The target is a DUF2262 domain-containing protein from Ruminococcus; the sequence used here may be just one domain of it.

Target sequence: MFGKKEQPPQPQTPQRVYIDTPFGQFTDYYEQHNNPSCCNVFDWYEDDGEPLEVTVFYDDPVAKTADKGFEALGRFLADKANVDYRVKMAALDALADSEGFIPDENGMLTSKSLFLDGMRIEYIEIDREGNAEFGIYECRAQDVRMVAVTLTDKGTFEVKVSRYGEEEW

The site consists mainly of strands and loops, where acidic side chains lie among tyrosines and other hydrophobic groups. The binder is a nanobody (VHH) of 118 residues, numbered sequentially along the chain rather than by an antibody scheme.

Starting binder: EVQLVESGGGLVQPGGSLRLSCAASDYLFGFRLMGWYRQAPGKGREFVAAISGRGRTGYADSVKGRFTISRDNSKNTVYLQMNSLRAEDTAVYYCAATGPERNKFSYWGQGTQVTVSS

Backbone model:
């Protein structure tokens, strides 16, 4: 059972190759980009109109199969609100550990619930073992941070926080 | 291959405005974190602004209130509207996007010169 039918491909400059999956038609990246994955967009947040990109890595790039990845995606789509909340809580805990208070864009301190309401998952990448990375870009600080929350195939969380403005060219 | 091409730089007087553009060629623009950085002569690269795929924006303190980053996915383009320009804003401005590794900027443009001089 899907929450939503397949998303149309992004309107792009051409040369996309498509494959059929249980979750609609995905764009294949193997033939054009030597990247053993496929992607589609989903309405993860029903009322904001902004789609979320999901990438699923193939377990067999020649056959373009991803059994564990699509099984994980099915579980996420069946339980979006709970997955979203749990991922955001893991991200918030990692950000609080690294930053303390995180003021909004106007310098106002926010409650935990308002901060969670402002978070949005930006992408999901599911590897060939069914581990899923959920990316959150926090841009309300002076620089950009990414919180990569991995939900493992065993149901545990691993979290990494990165800062973009501190890397060398 | 993905290319980022900046345009819109030039010479402007203090208090003036410029709009920079960054066009992405053949890459999937709509879902990448995109940013602007600048580098003045003899100085290190400085973060200016960023915009996420979902439209979340962040700004360096030195440009808040004067600069606005935006994106138009139908044109695969990111913009930087720069108002109330100051001499300190003189720099080469670079567009950047995340690549296969989503935790760092891997694609960079060649830069466009902005000069603020009376």
């Amino acid at each position: 059972m899907f929450g939503k039918k397949e998303q149309p491909p992004q309107p792009q400059t051409p040369q996309r190759v498509y494959i059929d999956t249980p979750f609609g038609q995905f764009t294949d990246y193997y033939e054009q980009h030597n990247n053993p994955s496929c992607c589609n967009v989903f309405d993860w947040y029903e009322d904001d109109g902004e789609p979320l990109e999901v990438t699923v890595f193939y377990d067999d790039p020649v056959a373009k199969t991803a059994d564990k990845g699509f099984e994980a995606l099915g579980r996420f789509l069946a339980d979006k609100a709970n997955v979203d909340y749990r991922v955001k809580m893991a991200a918030l805990d990692a950000l609080a550990d690294s930053e303390g208070f995180i003021p909004d864009e106007n310098g106002m301190l926010t409650s935990k619930s308002l901060f969670l309401d402002g978070m949005r998952i930006e992408y999901i990448e599911i590897d060939r073992e069914g581990n899923a990375e959920f990316g959150i870009y926090e841009c309300r600080a002076q620089d950009v941070r990414m919180v990569a929350v991995t939900l493992t195939d065993k149901g545990t969380f691993e979290v990494k926080v990165s800062r973009y403005g501190e890397e060398e060219w | 291959e993905v290319q980022l091409v900046e345009s819109g730089g030039g010479l402007v007087q203090p208090g003036g405005s410029l709009r920079l553009s960054c066009a992405a060629s053949d890459y999937l623009f709509g879902f990448r974190l995109m940013g602007w950085y600048r580098q003045a002569p003899g100085k290190g690269r400085e973060f200016v602004a960023a915009i996420s795929g979902r439209g979340r924006t962040g700004y360096a303190d030195s440009v808040k209130g004067r600069f606005t980053i935006s994106r138009d996915n139908s044109k695969n383009t990111v913009y930087l509207q720069m108002n109330s320009l100051r001499a300190e804003d003189t720099a080469v401005y670079y567009c950047a996007a995340t690549g296969p590794e989503r935790n760092k900027f891997s694609y960079w443009g060649q830069g466009t010169q902005v000069t603020v001089s009376s």

All structures and binding effects here are model predictions, not experimental findings. Each trial mutates the best design so far, called the reference, and is compared with it.

## Trial 1: S52E

If S52E is made, predicted binding is likely to be much poorer. In CDR2, Ser52 hydrogen bonds to the target's Glu122 and rests against its Tyr137. The variant cannot be placed reliably on the target. A plausible reason is that glutamate brings extra bulk and a negative charge next to another carboxylate. The starting design remains the reference.

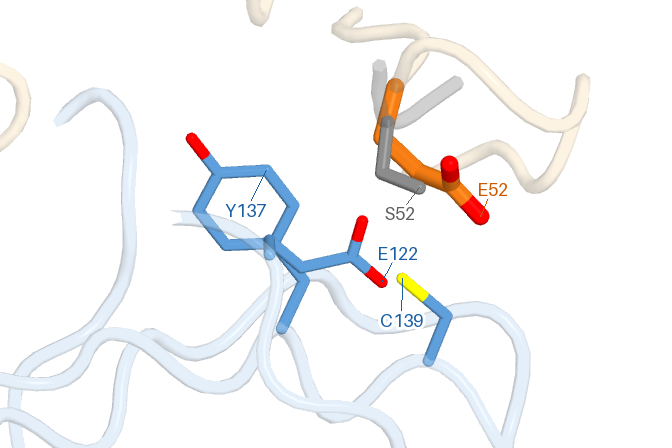
S52E beside the target's Glu122, Tyr137 and Cys139, with the old side chain in gray, the new one in orange and target residues in blue. Each close-up shows one of several predicted models, with close polar atoms joined by dashes; the text counts only contacts that most of the models share.

## Trial 2: L33I and R54K

If L33I and R54K are applied, binding is predicted to go down. Leu33 in CDR1 lies against the target's Tyr137, Val144 and Tyr164, whereas isoleucine keeps only Tyr137. Arg54 in CDR2 forms a salt bridge with the target's Asp48 and contacts Tyr45, Glu50 and Glu122. Lysine instead pairs with Glu122 and bonds to the Pro51 backbone.

The binder shifts, gaining contacts through CDR1 but loosening CDR3's hold on the target's Glu125 and Tyr164. Either mutation could be responsible, and neither is kept.

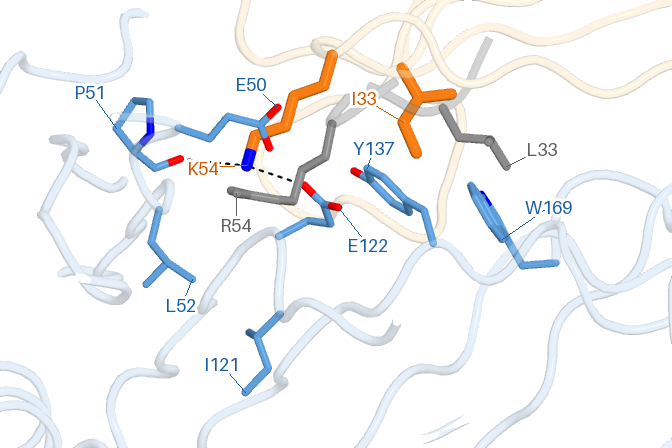
R54K and L33I, with target residues including Glu50, Pro51, Glu122 and Tyr137.

## Trial 3: L28Y and T57I

The L28Y/T57I variant probably binds about equally well in the model. Leu28 in CDR1 only grazes the target, while tyrosine settles against the target's Tyr29 and Cys39. In CDR2, both threonine and isoleucine at position 57 merely brush the target's Cys139. The added packing brings no net predicted benefit, so the reference stands.

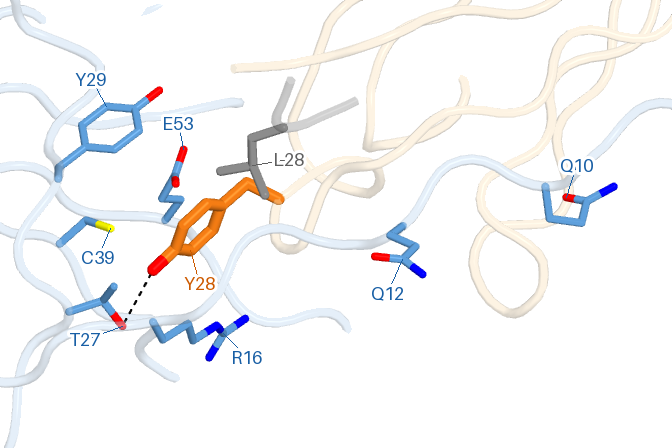
L28Y, with target residues including Tyr29, Cys39 and Glu53.

## Trial 4: F31Y, G53D, R54L and F105I

Relative to the reference, F31Y, G53D, R54L and F105I together seem to strongly disfavor predicted complex formation. Originally, Phe31 in CDR1 contacts the target's Val41, Pro51 and Glu53, Gly53 in CDR2 sits near its Glu122, and Phe105 in CDR3 leans on its Tyr164.

No dependable pose emerges. Removing Arg54's positive charge while adding an aspartate plausibly suits this acidic patch badly, but the mutations cannot be judged separately. All are dropped.

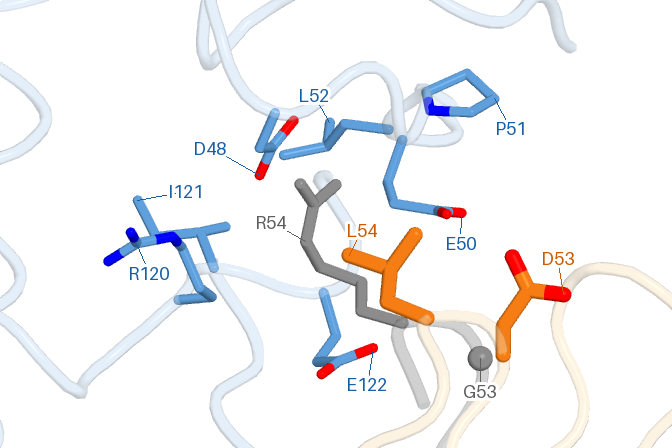
R54L and G53D, with the variant laid onto the earlier pose, near the target's Asp48, Glu50, Arg120 and Glu122.

## Trial 5: Y59F

Predicted binding under Y59F is preserved. Tyr59 in CDR2 has only glancing contact with the target's Ala141 and Gln142, and phenylalanine still skims Gln142. The hydroxyl appears to contribute little. The reference is unchanged.

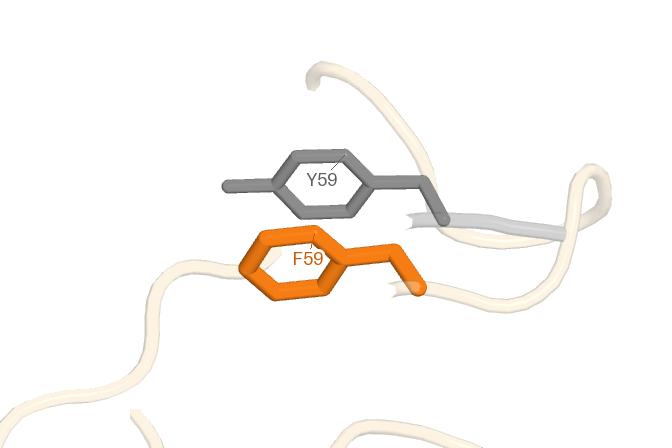
Y59F, with no target residue close enough to be drawn.

## Trial 6: F31L and S52H

If F31L and S52H are made, predicted binding is likely to be far poorer. They replace the CDR1 ring lying against the target's Val41, Pro51 and Glu53, and the CDR2 hydroxyl bonded to its Glu122. The variant has no trustworthy pose and is discarded. Both larger replacements for Ser52 accompany a steep decline, suggesting limited room there, although F31L may contribute here.

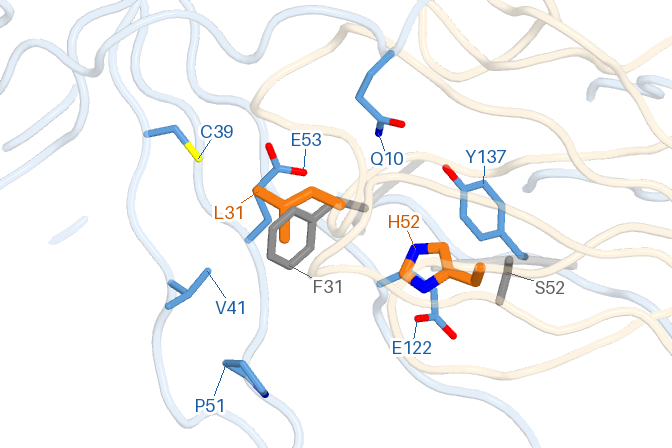
F31L and S52H, with target residues including Val41, Pro51, Glu53, Glu122 and Tyr137.

## Trial 7: F29H, R32P, G55R and F105Y

If F29H, R32P, G55R and F105Y are applied, binding is expected to go up. The old residues at 29, 32 and 55 have no lasting target contact. Now His29 in CDR1 meets the target's Tyr29, and Arg55 in CDR2 forms a salt bridge with its Glu50. Pro32 in CDR1 remains uninvolved, and Tyr105 in CDR3 retains the contact with the target's Tyr164.

Elsewhere in CDR1, the Gly30 backbone bonds to the target's Glu53, while Phe31 leaves Val41 and Glu53. The new charge pair suits the acidic surface, but credit belongs to the whole set. This variant becomes the reference.

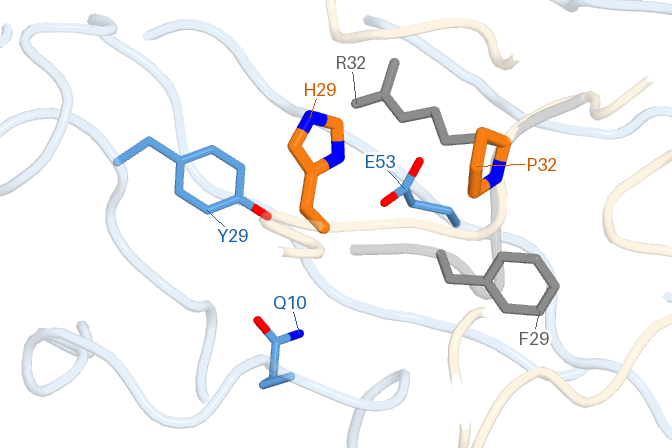
F29H and R32P, with the old binder laid onto the new pose, near the target's Gln10, Tyr29 and Glu53.

## Trial 8: L28V and Y105N

The L28V/Y105N variant is predicted to bind about as well as the reference. Leu28 has no consistent contact, whereas valine touches the target's Tyr29 and His33 and makes a backbone hydrogen bond to Tyr29. Asn105 keeps tyrosine's packing against the target's Tyr164 and adds a hydrogen bond.

Meanwhile, the binder's Leu33 and Phe47 lose the target's Val144 and Gln142, respectively. Gains and losses may cancel, and neither mutation is retained.

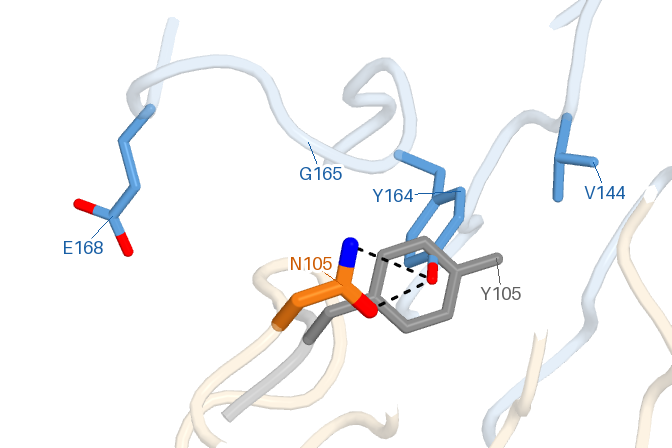
Y105N near the target's Val144, Tyr164, Gly165 and Glu168.

## Trial 9: F31L

Relative to the reference, F31L seems to favor complex formation in the model. Phe31 no longer has a stable target contact in this background, and leucine only brushes the target's Glu50 and Glu53. However, the binder's framework residue Asn73 gains a hydrogen bond to Glu50.

The benefit may be indirect, with the smaller side chain letting its neighbors settle. This also points toward S52H as the problem in trial 6, though the backgrounds differ. Leu31 joins the reference.

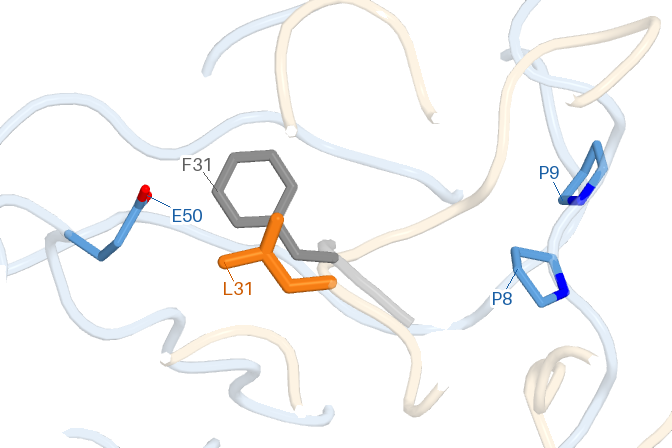
F31L near the target's Pro8, Pro9 and Glu50.

## Trial 10: H29F

Predicted binding under H29F is impaired. Both rings lie against the target's Tyr29, but with phenylalanine the binder's Asn73 loses its bond to the target's Glu50. Histidine may better suit the polar surroundings, although the direct contacts do not explain the difference. His29 stays.

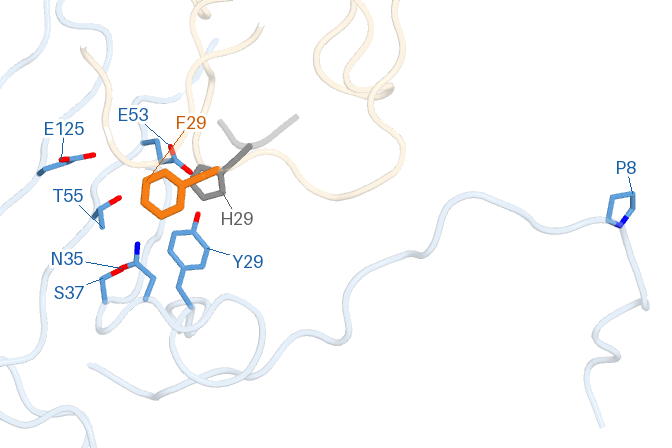
H29F, with target residues including Tyr29, Glu53, Thr55 and Glu125.

## Trial 11: G30S and G53F

If G30S and G53F are made, predicted binding is likely to be better. Gly30 in CDR1 now barely reaches the target's Glu53, whereas serine bonds to it through both backbone and hydroxyl. In CDR2, Phe53 keeps glycine's backbone bond to the target's Glu122 and adds packing against its Glu50.

The binder's His29 also gains a hydrogen bond to Glu53 and contact with Cys39. Its Pro32 reaches the target's Tyr137 as Ser52 leaves that ring. Replacing glycines may steady both loops while adding contacts. Both mutations enter the reference.

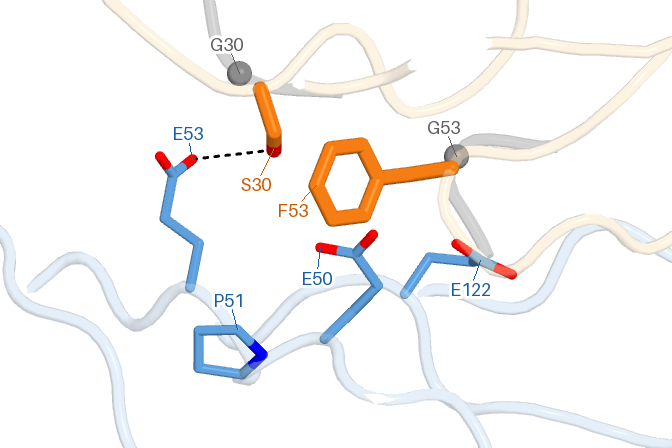
G53F and G30S beside the target's Glu50, Pro51, Glu53 and Glu122.

## Trial 12: N103W

If N103W is applied, binding is predicted to go down. Asn103 in CDR3 lightly touches the target's Met146, Ser162 and Tyr164. Tryptophan spreads across Met146, Ala148, Lys160 and Ser162. That wider contact does not explain the decline; perhaps the bulky ring strains the loop. Asparagine is retained.

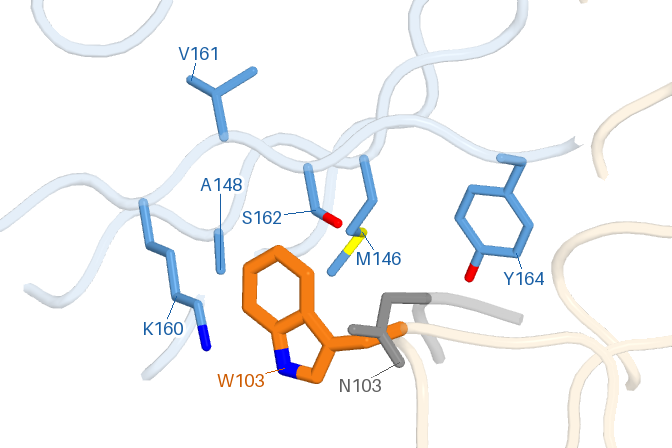
N103W, with target residues including Met146, Ala148, Lys160 and Ser162.

## Trial 13: R102K

The R102K variant probably binds about equally well, according to the model. Like Arg102 in CDR3, lysine forms a salt bridge with the target's Glu125, lies along Tyr123 and makes backbone hydrogen bonds to Tyr137 and Tyr164. A long, positive side chain appears sufficient. With no clear gain, arginine stays.

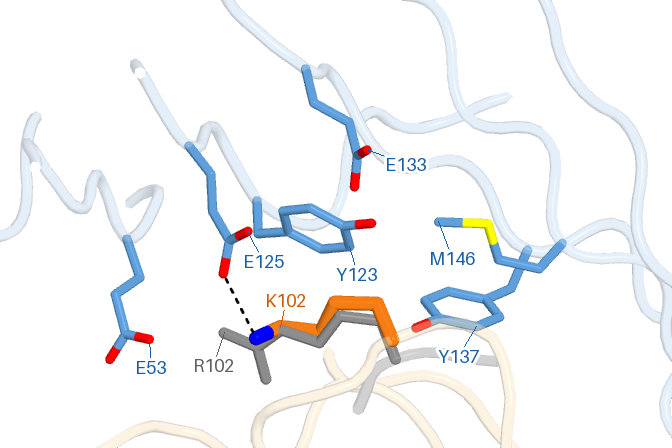
R102K, with target residues including Tyr123, Glu125, Glu133 and Tyr137.

## Trial 14: N103P

Relative to the reference, N103P seems to strongly disfavor predicted complex formation. Proline gives up asparagine's faint contacts, and the binder moves. Its framework Tyr37 gains contacts with the target's Tyr164 and Gly165, but its Arg102, Arg56 and Asn73 lose packing against Tyr123, Arg120 and Glu50, respectively.

Proline restricts the backbone and lacks an amide hydrogen, so it may distort CDR3. As with tryptophan, loop shape could matter more than direct contact. The mutation is dropped.

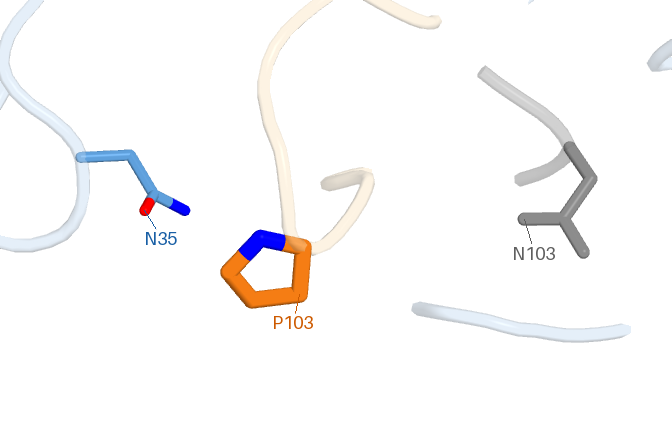
N103P, with the old binder laid onto the new pose and the target's Asn35 drawn.

## Trial 15: R54K

Predicted binding under R54K alone is impaired. Lysine preserves much of Arg54's network, including the salt bridge with the target's Asp48, but loses packing against Glu50 and a hydrogen bond to the Pro51 backbone. Arginine's broad guanidinium group can donate hydrogen bonds in several directions, which probably matters in this target loop. Arg54 remains.

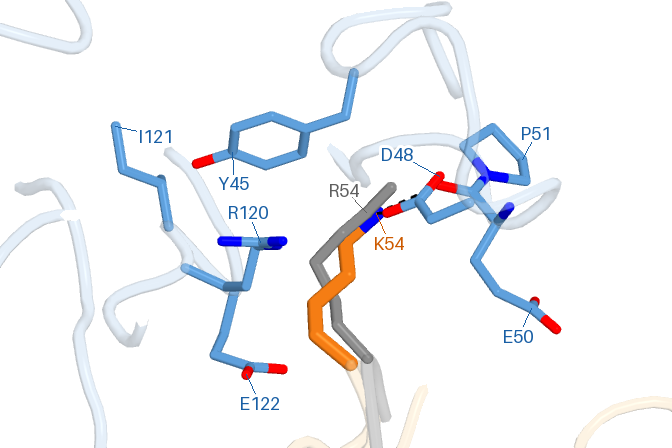
R54K, with target residues including Tyr45, Asp48, Glu50, Pro51 and Glu122.

## Trial 16: F53N

If F53N is made, predicted binding is likely to be poorer. Phe53 rests on the target's Glu50 and bonds through its backbone to Glu122, while asparagine only grazes them. The binder's His29 also loses its hydrogen bond to the target's Glu53. The ring may help seat both loops, and it is kept.

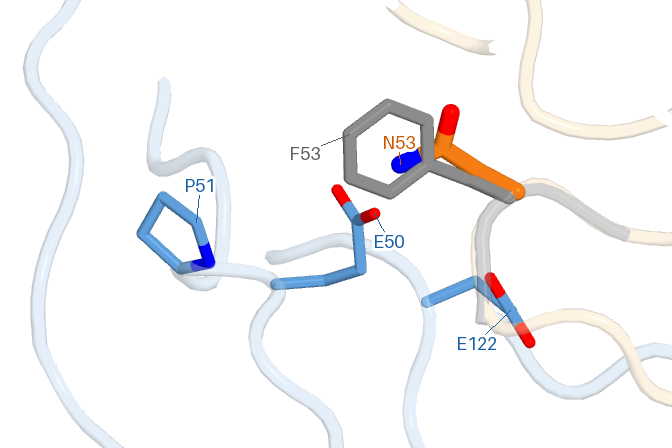
F53N beside the target's Glu50, Pro51 and Glu122.

## The resulting design

The best design comes from trial 11 and carries F29H, G30S, F31L, R32P, G53F, G55R and F105Y. Its predicted binding is far better than that of the start, and its interface is modelled with confidence.

Final binder: EVQLVESGGGLVQPGGSLRLSCAASDYLHSLPLMGWYRQAPGKGREFVAAISFRRRTGYADSVKGRFTISRDNSKNTVYLQMNSLRAEDTAVYYCAATGPERNKYSYWGQGTQVTVSS

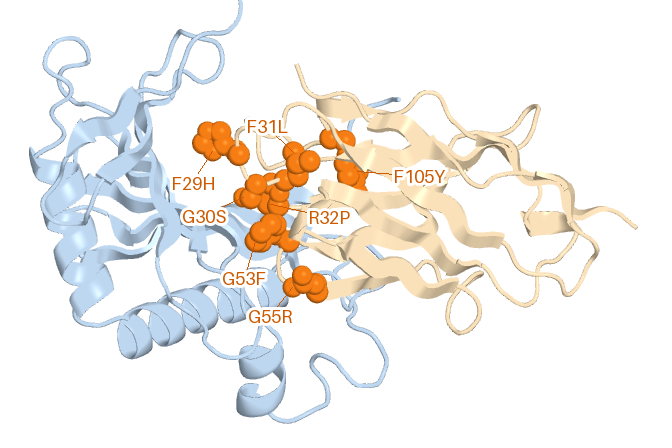
The whole final complex, with the target in pale blue, the binder in pale orange and side chains that differ from the start as orange spheres.

The predictions favor a binder that meets this target's carboxylates with positive charges and hydrogen bond donors. In CDR2, that means a small serine at 52 for the target's Glu122 and arginine at 54 for Asp48 and the nearby backbone. Phenylalanine at 53 and arginine at 55 engage the target's Glu50, although Arg55 is never tested alone. In CDR1, His29 and Ser30 bond to the target's Glu53, and leucine is preferred to phenylalanine at 31. In CDR3, either arginine or lysine at 102 serves the target's Glu125.

Hydrophobic packing completes the modelled interface. The binder's Pro32 and Leu33 cover the target's Tyr137, its Leu33, Thr98 and Tyr105 meet Tyr164, and its framework Tyr37 and Arg45 lie against Trp169.

The predictions argue against glutamate or, less certainly, histidine at 52, and against phenylalanine at 29, asparagine at 53 and lysine at 54. At 103 they favor keeping asparagine and avoiding tryptophan and especially proline.